# Fitting a minibinder to an HxlR-family regulator

The binder covers a mixed surface on its target, an HxlR-family transcriptional regulator from Bacteroidota: largely polar helices, strands bearing valine and arginine, and a proline-rich loop.

Target sequence: MIRKEIKKDFDMAECSVRNILDRFGDKWSLMVIDLLREGKLRYSELDNKIESISQKMLTVTLKSLETDGLISRKVYPQIPPRVEYTLTELGQTLLPAIDMLKKWAADSMPAILAARSKMATPSAP

Starting binder, 69 residues: GPEEREALLEHLRSFLAQFEERVENGVRLSDEQVEDLIAYMLYEAPESEEILRLLRRAVRKWRRAKAAR

In silico complex, binder last:
């Protein structure tokens, strides 16, 4: 009984993490959230700021984030339409996690680069 | 439902017709405004071949008008 409940709790936690990773897909979701931290952006502004993303991929990413309640989409029905994206309250809760990853990267990158340089040196016999 | 779907498509047709009219009348539209139009149409009706065809026609007209300046 107790071992089954512990395993069940572990399985649910793993499923929750997998579900989040599946819904976000790749790095684009976190980049969009990070870009929206300072306020609303238009589609074209997001596209310009994420130089390597395709228009199809940005659209899919925005739909996924909106479906998960992490961003809000507002359409102004002028000609042509203006579409704006903002973080929801839930979306804002990801910003501290993103900041933690960025701080870790900044602190750790020198050591990572040093390790990379060592591996690039040919092995001694 | 089907009634709401058809109302959406009619709305999008009207948007594209008005966009084309503004281009024909010499209204200068920025690259950002046209990119937002494309994203709007792709978001609202990605599966509609009619809307995608009308969108491509509208964008082509704008691109030609821009190049002629």
């Amino acid at each position: 009984m107790i071992r089954k409940e512990i395993k069940k709790d572990f399985d649910m936690a793993e499923c929750s993490v997998r579900n989040i990773l599946d819904r976000f897909g790749d790095k684009w979701s976190l980049m969009v959230i990070d870009l929206l931290r300072e306020g609303k952006l238009r589609y074209s502004e997001l596209d310009n700021k994420i130089e390597s993303i395709s228009q199809k991929m940005l659209t899919v990413t925005l739909k996924s984030l909106e479906t998960d309640g992490l961003i809000s989409r507002k359409v102004y029905p002028q000609i042509p339409p203006r579409v704006e994206y903002t973080l929801t309250e839930l979306g804002q809760t990801l910003l501290p996690a993103i900041d933690m990853l960025k701080k870790w990267a900044a602190d750790s990158m020198p050591a990572i680069l040093a390790a990379r340089s060592k591996m690039a040196t040919p092995s001694a016999p | 439902g089907p009634e709401e779907r058809e109302a959406l498509l009619e709305h999008l047709r009207s948007f594209l017709a008005q966009f084309e009219e503004r281009v024909e009348n010499g209204v200068r539209l920025s690259d950002e405004q046209v990119e937002d139009l494309i994203a709007y149409m792709l978001y609202e009706a990605p599966e509609s071949e009619e809307i995608l065809r009308l969108l491509r026609r509208a964008v082509r007209k704008w691109r030609r008008a821009k190049a002629a300046r």

All structures and binding effects here are inferred by computation rather than observed. Swaps always refer to the binder, and target residues are marked as such.

## Helix 2 across the target's helices and strands

Problem 1. Categorise the prediction for Q33Y/E35V: affinity-enhancing, affinity-reducing or affinity-neutral.

Solution. Affinity-reducing. In the starting binder, Q33 rests on target P80, and E35 lies against target Y43, S44 and D47. Valine would remove a like-charge pairing with D47, yet the mutant cannot be placed reliably, and neither swap can be singled out. The start remains the running best.

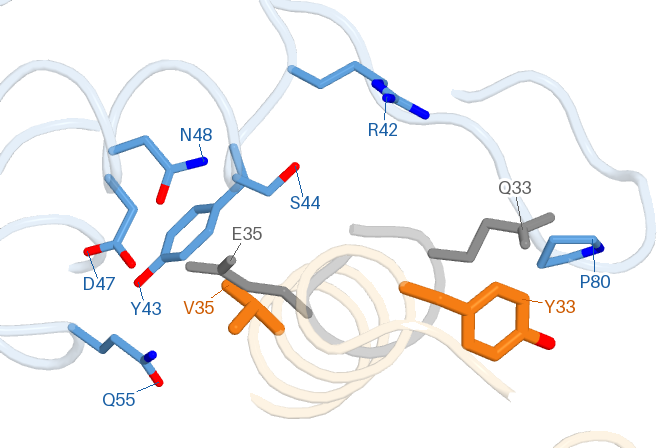
Q33Y/E35V near target Y43, S44, D47 and P80, with old side chains gray, new ones orange and target residues blue. Dashes in these pictures mark polar contacts in a single prediction; a bond that most other predictions lack is treated as absent in the text.

Problem 2. What is the predicted effect of E32D/A39G on binding?

Solution. Positive, and strongly so. The shorter D32 stays against target S44 and adds a hydrogen bond to target N48. A39 sits on target Y43, whereas G39 only grazes that ring and target T59. Binder L42 gains target Q55 and T59, while binder E35 leaves target Y43. Losing the methyl may let the helix settle differently, though the credit belongs to the pair. Both swaps carry forward.

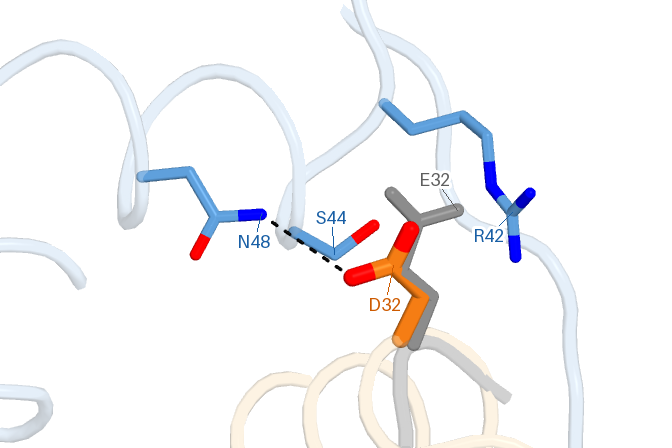
E32D beside target R42, S44 and N48.

Problem 3. Please say whether Y40W/Y43Q is expected to improve or spoil binding.

Solution. It is expected to spoil it badly. W40 keeps the tyrosine's contacts with target V75, P81 and V83. Q43 hydrogen-bonds to the backbone of target T59, but gives up the ring's packing against target K63 and R73 and the hydrogen bond to target E66. That loss is a plausible cause, although binder D32 also loses its bond to target N48, and binder L42 leaves target Q55.

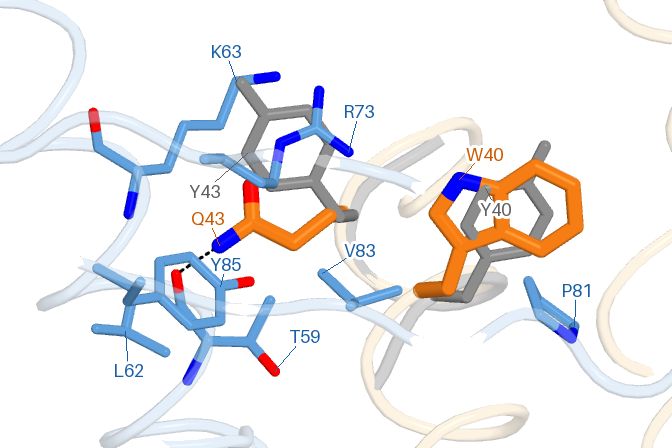
Y40W/Y43Q among target T59, K63, R73, P81 and V83.

Problem 4. True or false: with D36Y/Y43W, predicted binding no longer matches that of the running best.

Solution. True, it is predicted to bind far less well. Binder D36 normally forms a salt bridge with target R42 and hydrogen-bonds to both the backbone and side chain of target S44. Tyrosine lacks that charge, and W43 lacks the hydroxyl suited to target E66. No dependable bound structure emerges, and either swap could be responsible.

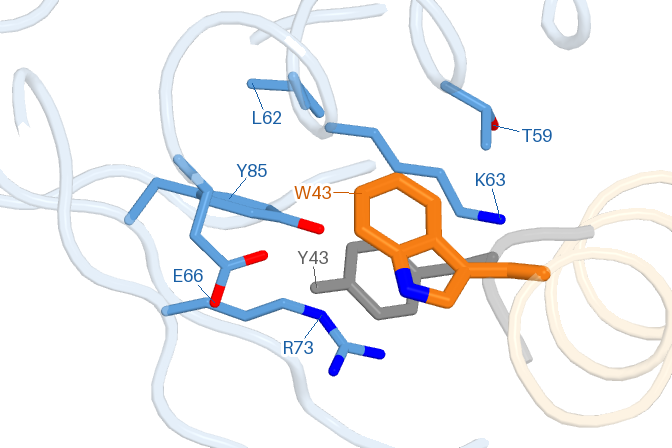
Y43W with target T59, K63, E66 and R73.

## The target's proline-rich loop and its neighbours

Problem 5. True or false: F15W strengthens predicted binding.

Solution. False; modelled binding gets weaker. On binder helix 1, F15 lies along target P77, Q78, I79 and P81. Tryptophan loses Q78, and binder L37 shifts from target P81 to P80. The larger ring may be too bulky to sit well against this loop.

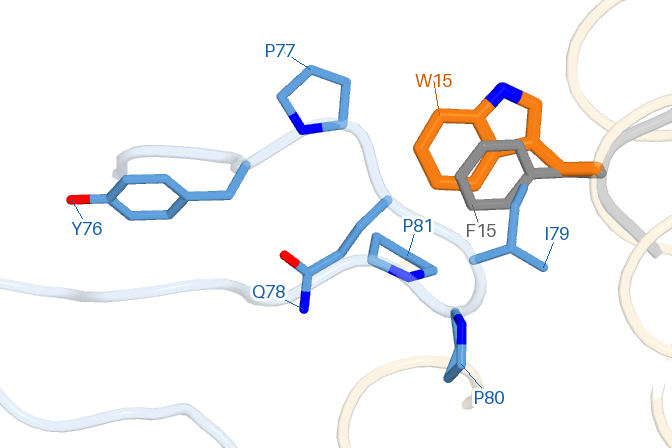
F15W against the target loop from Y76 to P81.

Problem 6. Is R22K/I38Q computed to be affinity-enhancing, affinity-reducing or affinity-neutral?

Solution. Affinity-enhancing. Like the arginine, K22 leans on target I79 and hydrogen-bonds to its backbone. Q38 preserves the isoleucine's contact with target Q55 and adds a hydrogen bond to it. Pairing amide with amide is the likelier source of the gain, but neither swap is tested alone. Both join the running best.

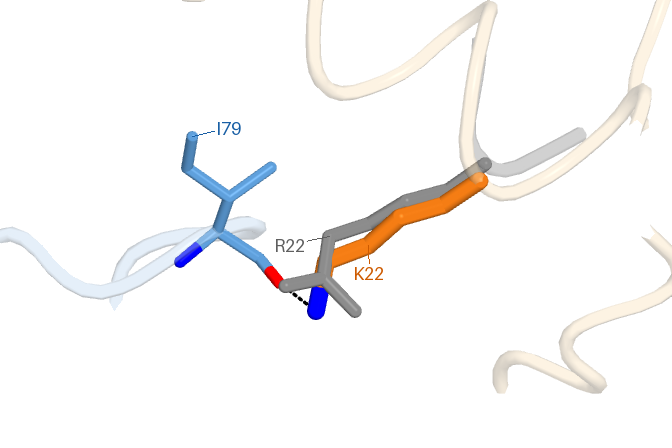
R22K next to target I79.

Problem 7. What is the modelled effect of D32Y/L37Y on binding?

Solution. Negative, by a wide margin. Y32 still touches target S44 but loses the hydrogen bond to target N48. Y37 covers target P80 as well as the leucine's partner, P81, while binder F15 loses target P77. The added bulk may disturb the fit of helix 2 despite the extra contact.

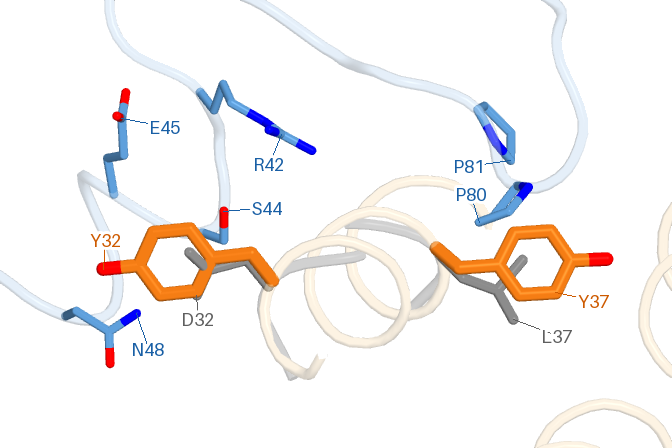
D32Y/L37Y with target S44, N48, P80 and P81.

Problem 8. Could you say whether D36S tends to improve or spoil predicted binding?

Solution. It tends to spoil it. Serine finds a hydrogen bond to the backbone of target P81, but forfeits the salt bridge to target R42 and the bonds to target S44. This lone swap suggests that a small polar group cannot stand in for the carboxylate.

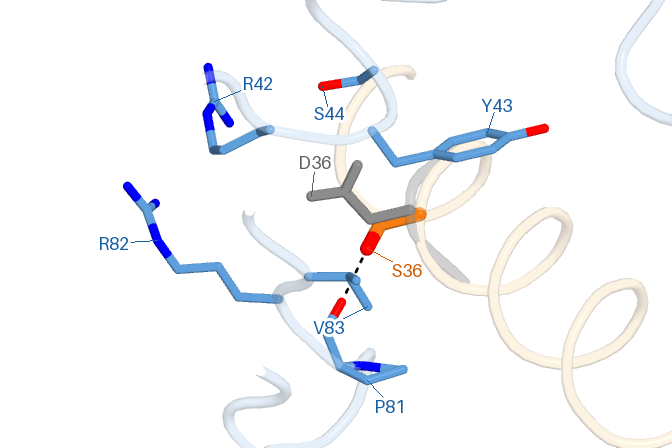
D36S amid target R42, S44 and P81.

Problem 9. True or false: Q18M/Y40Q is predicted to bind less well than the running best.

Solution. True, and the predicted drop is large. M18 touches target I79 just as the glutamine does. Q40 keeps target P81 and hydrogen-bonds to target R73, but abandons target V75 and V83; binder F15 also loses target P77. Uncovering the nonpolar valines probably costs more than the new bond returns, though M18 may contribute.

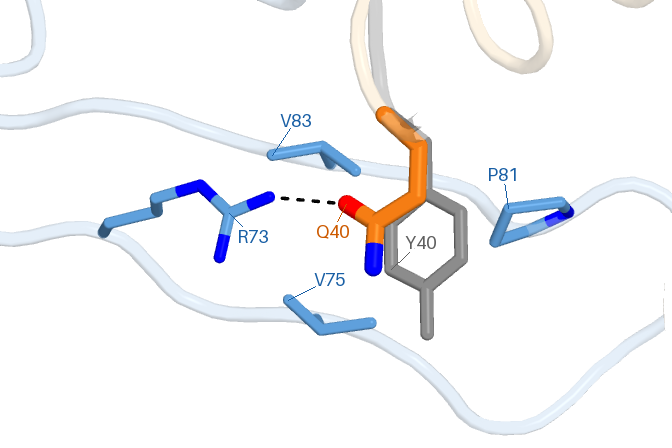
Y40Q facing target R73, V75, P81 and V83.

Problem 10. True or false: L29F strengthens computed binding.

Solution. False; computed binding is essentially unchanged. Either side chain reaches from the binder's loop to target P80, and binder L37 loses target P81 in the mutant. The ring seems tolerated without benefit, so L29 stays.

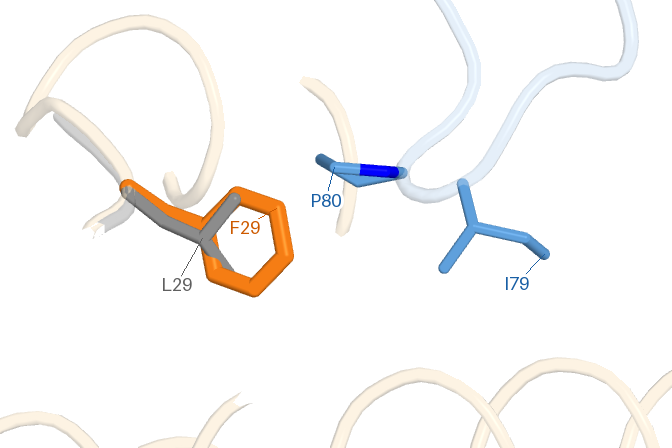
L29F near target I79 and P80.

Problem 11. Categorise F15Y/D32T by its expected effect: affinity-enhancing, affinity-reducing or affinity-neutral.

Solution. Affinity-reducing. Y15 holds target I79 and P81 and gains a hydrogen bond to the backbone of target Q78, but loses target P77. T32 remains against target S44 without the aspartate's bond to target N48. The exchange appears unfavorable, and its cost cannot be divided between the swaps.

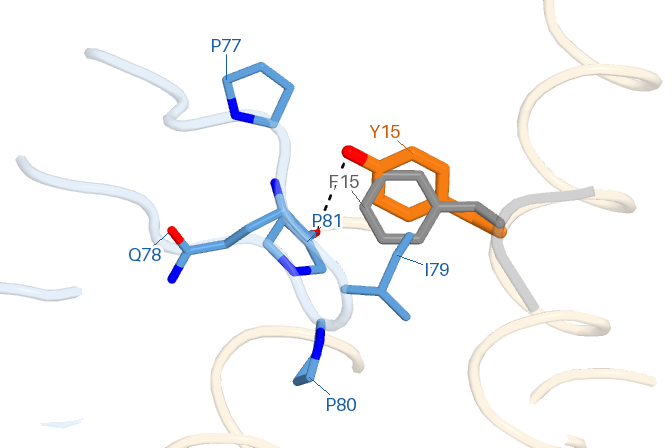
F15Y alongside target P77, Q78, I79 and P81.

## Helix 2 and the loop that follows it

Problem 12. What effect is Q18F/Y43R predicted to have on binding?

Solution. Negative, severely so. F18 retains the contact with target I79. R43 replaces the tyrosine's hydrogen bond to target E66 with a salt bridge, but brings positive charge close to target K63 and R73. Binder F15 also loses target P77. Repulsion plausibly outweighs the bridge, although the arginine is not tested alone.

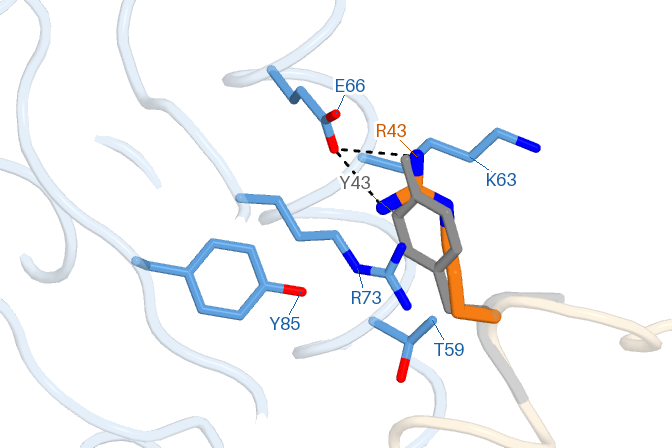
Y43R among target K63, E66 and R73.

Problem 13. Please judge whether E35V/D36I improves or spoils modelled binding.

Solution. It spoils it greatly, and the model finds no trustworthy placement. Binder E35 normally touches target S44, close to the like-charged target D47. Any relief from removing that charge comes with the loss of the D36 carboxylate, which engages target R42 and S44. Given D36S, the latter probably matters.

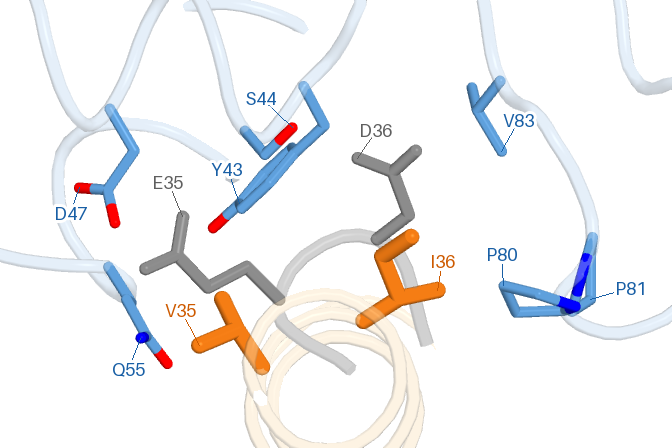
E35V/D36I near target Y43, S44, D47 and P81.

Problem 14. True or false: with P46Q, expected binding falls below that of the running best.

Solution. False; it is expected to bind about as well. P46, in a binder loop, merely brushes target K63, and glutamine finds no lasting partner. Little seems to be at stake here, and the proline stays.

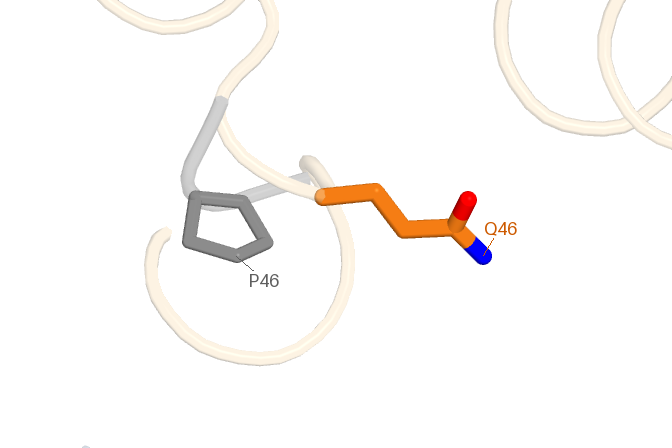
P46Q, with the old binder laid onto the new pose and no target residue near enough to draw.

## Both binder helices against the target

Problem 15. True or false: F15H/L42F strengthens predicted binding.

Solution. False; the prediction hardly moves. H15 keeps target I79 and P81 but not P77, and F42 meets target Q55 and T59 as the leucine does. Binder L37 loses target P81. Both swaps may be tolerated, or their effects may cancel. Neither is kept.

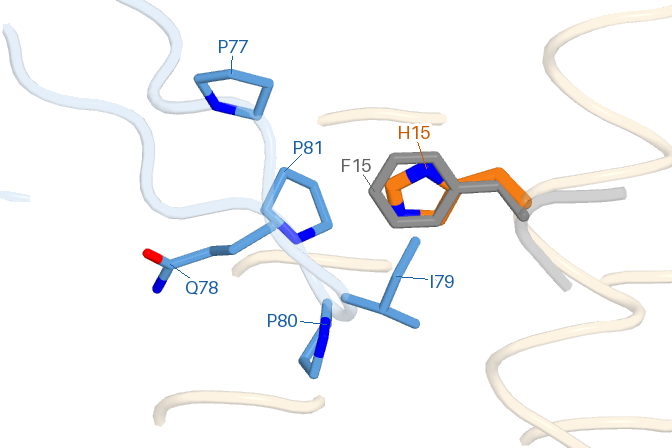
F15H beside target P77, I79 and P81.

Problem 16. Categorise the computed effect of D36V: affinity-enhancing, affinity-reducing or affinity-neutral.

Solution. Sharply affinity-reducing, with no reliable complex predicted. Valine is close to aspartate in size, but its side chain can neither pair with target R42 nor hydrogen-bond to target S44. As the only swap, it strengthens the inference that this polar network anchors the binder.

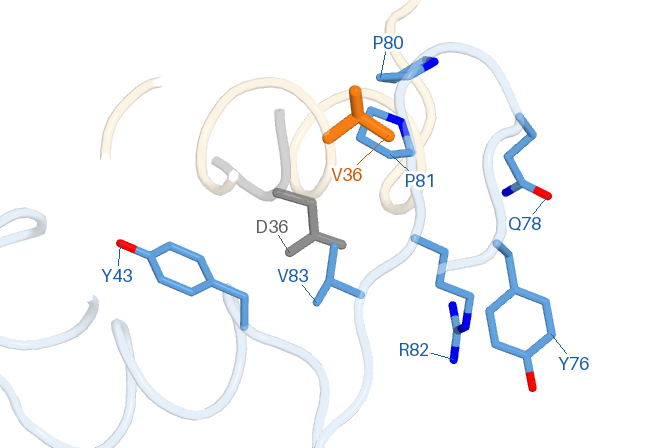
D36V laid onto the earlier design's pose, near target Y43, P81, R82 and V83.

Problem 17. What is the predicted effect of F15I on binding?

Solution. Positive. Isoleucine retains target I79 and P81 while giving up P77, and binder L37 loses target P81. These contacts do not explain the gain. A compact nonpolar side chain may simply fit the loop more comfortably, consistent with the decline for tryptophan. F15I enters the running best.

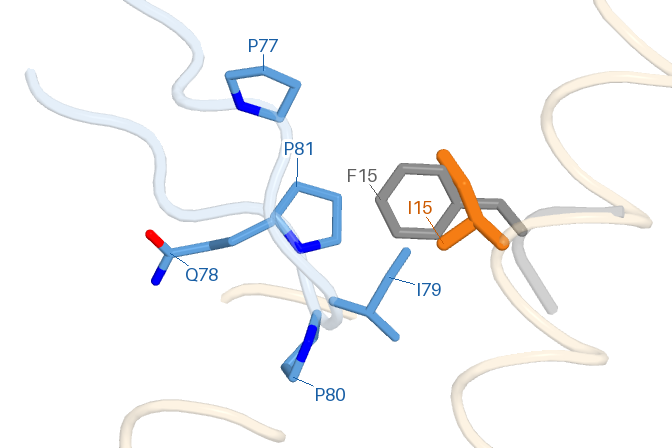
F15I against target P77, I79 and P81.

Problem 18. Would you expect Q33I/L42D to improve or spoil binding?

Solution. It is predicted to spoil it badly. I33 preserves the contact with target P80. D42 stays against target T59, hydrogen-bonding to it and, through its own backbone, to target K63. However, it loses the leucine's contact with target Q55, and binder Q38 loses its hydrogen bond there too. Partly burying a charge may add to the cost, though I33 cannot be ruled out.

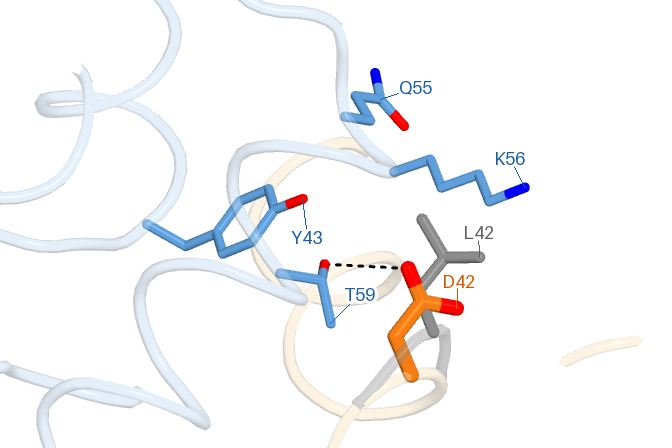
L42D with target Y43, Q55, K56 and T59.

## The whole interface

The best design overall carries F15I/R22K/E32D/I38Q/A39G and is predicted to bind far better than the start, with a confidently modelled interface.

Final sequence: GPEEREALLEHLRSILAQFEEKVENGVRLSDDQVEDLQGYMLYEAPESEEILRLLRRAVRKWRRAKAAR

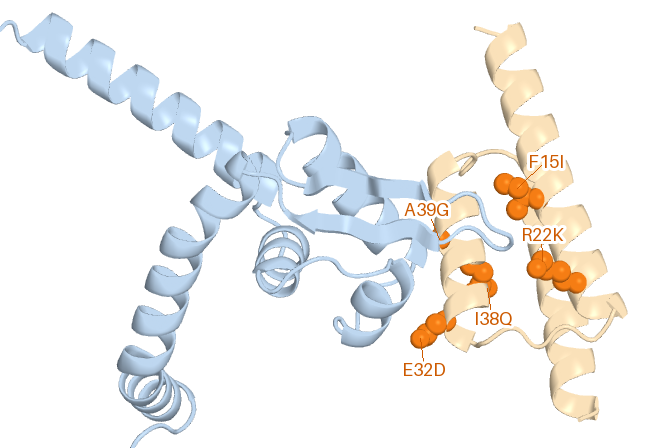
The final complex, with the target pale blue, the binder pale orange and side chains that differ from the start as orange spheres.

The predictions favor a binder anchored through helix 2. The clearest requirement is aspartate at 36, facing target R42 and S44, since every replacement tried lowers predicted binding. Paired swaps also support tyrosine at 40 over target V75, P81 and V83, and tyrosine at 43 against target K63, E66 and R73. Binder E44 forms a salt bridge with target R73 but is never varied.

Around these positions, the predictions favor D32 together with G39, Q38 beside target Q55 together with K22, and a nonpolar residue at 42. Against target I79 and P81, isoleucine at 15 does better than phenylalanine or tryptophan. The hydrogen bonds from binder D32 to target N48 and from binder K22 to target I79 are absent from the final model, so they deserve less weight.

The modelled results argue against removing the carboxylate at 36 or enlarging the ring at 15. Less directly, they discourage bulky rings at 32 and 37, glutamine at 40 or 43, negative charge at 42 and positive charge at 43. On this surface, a new polar bond looks most useful when the packing around it is preserved.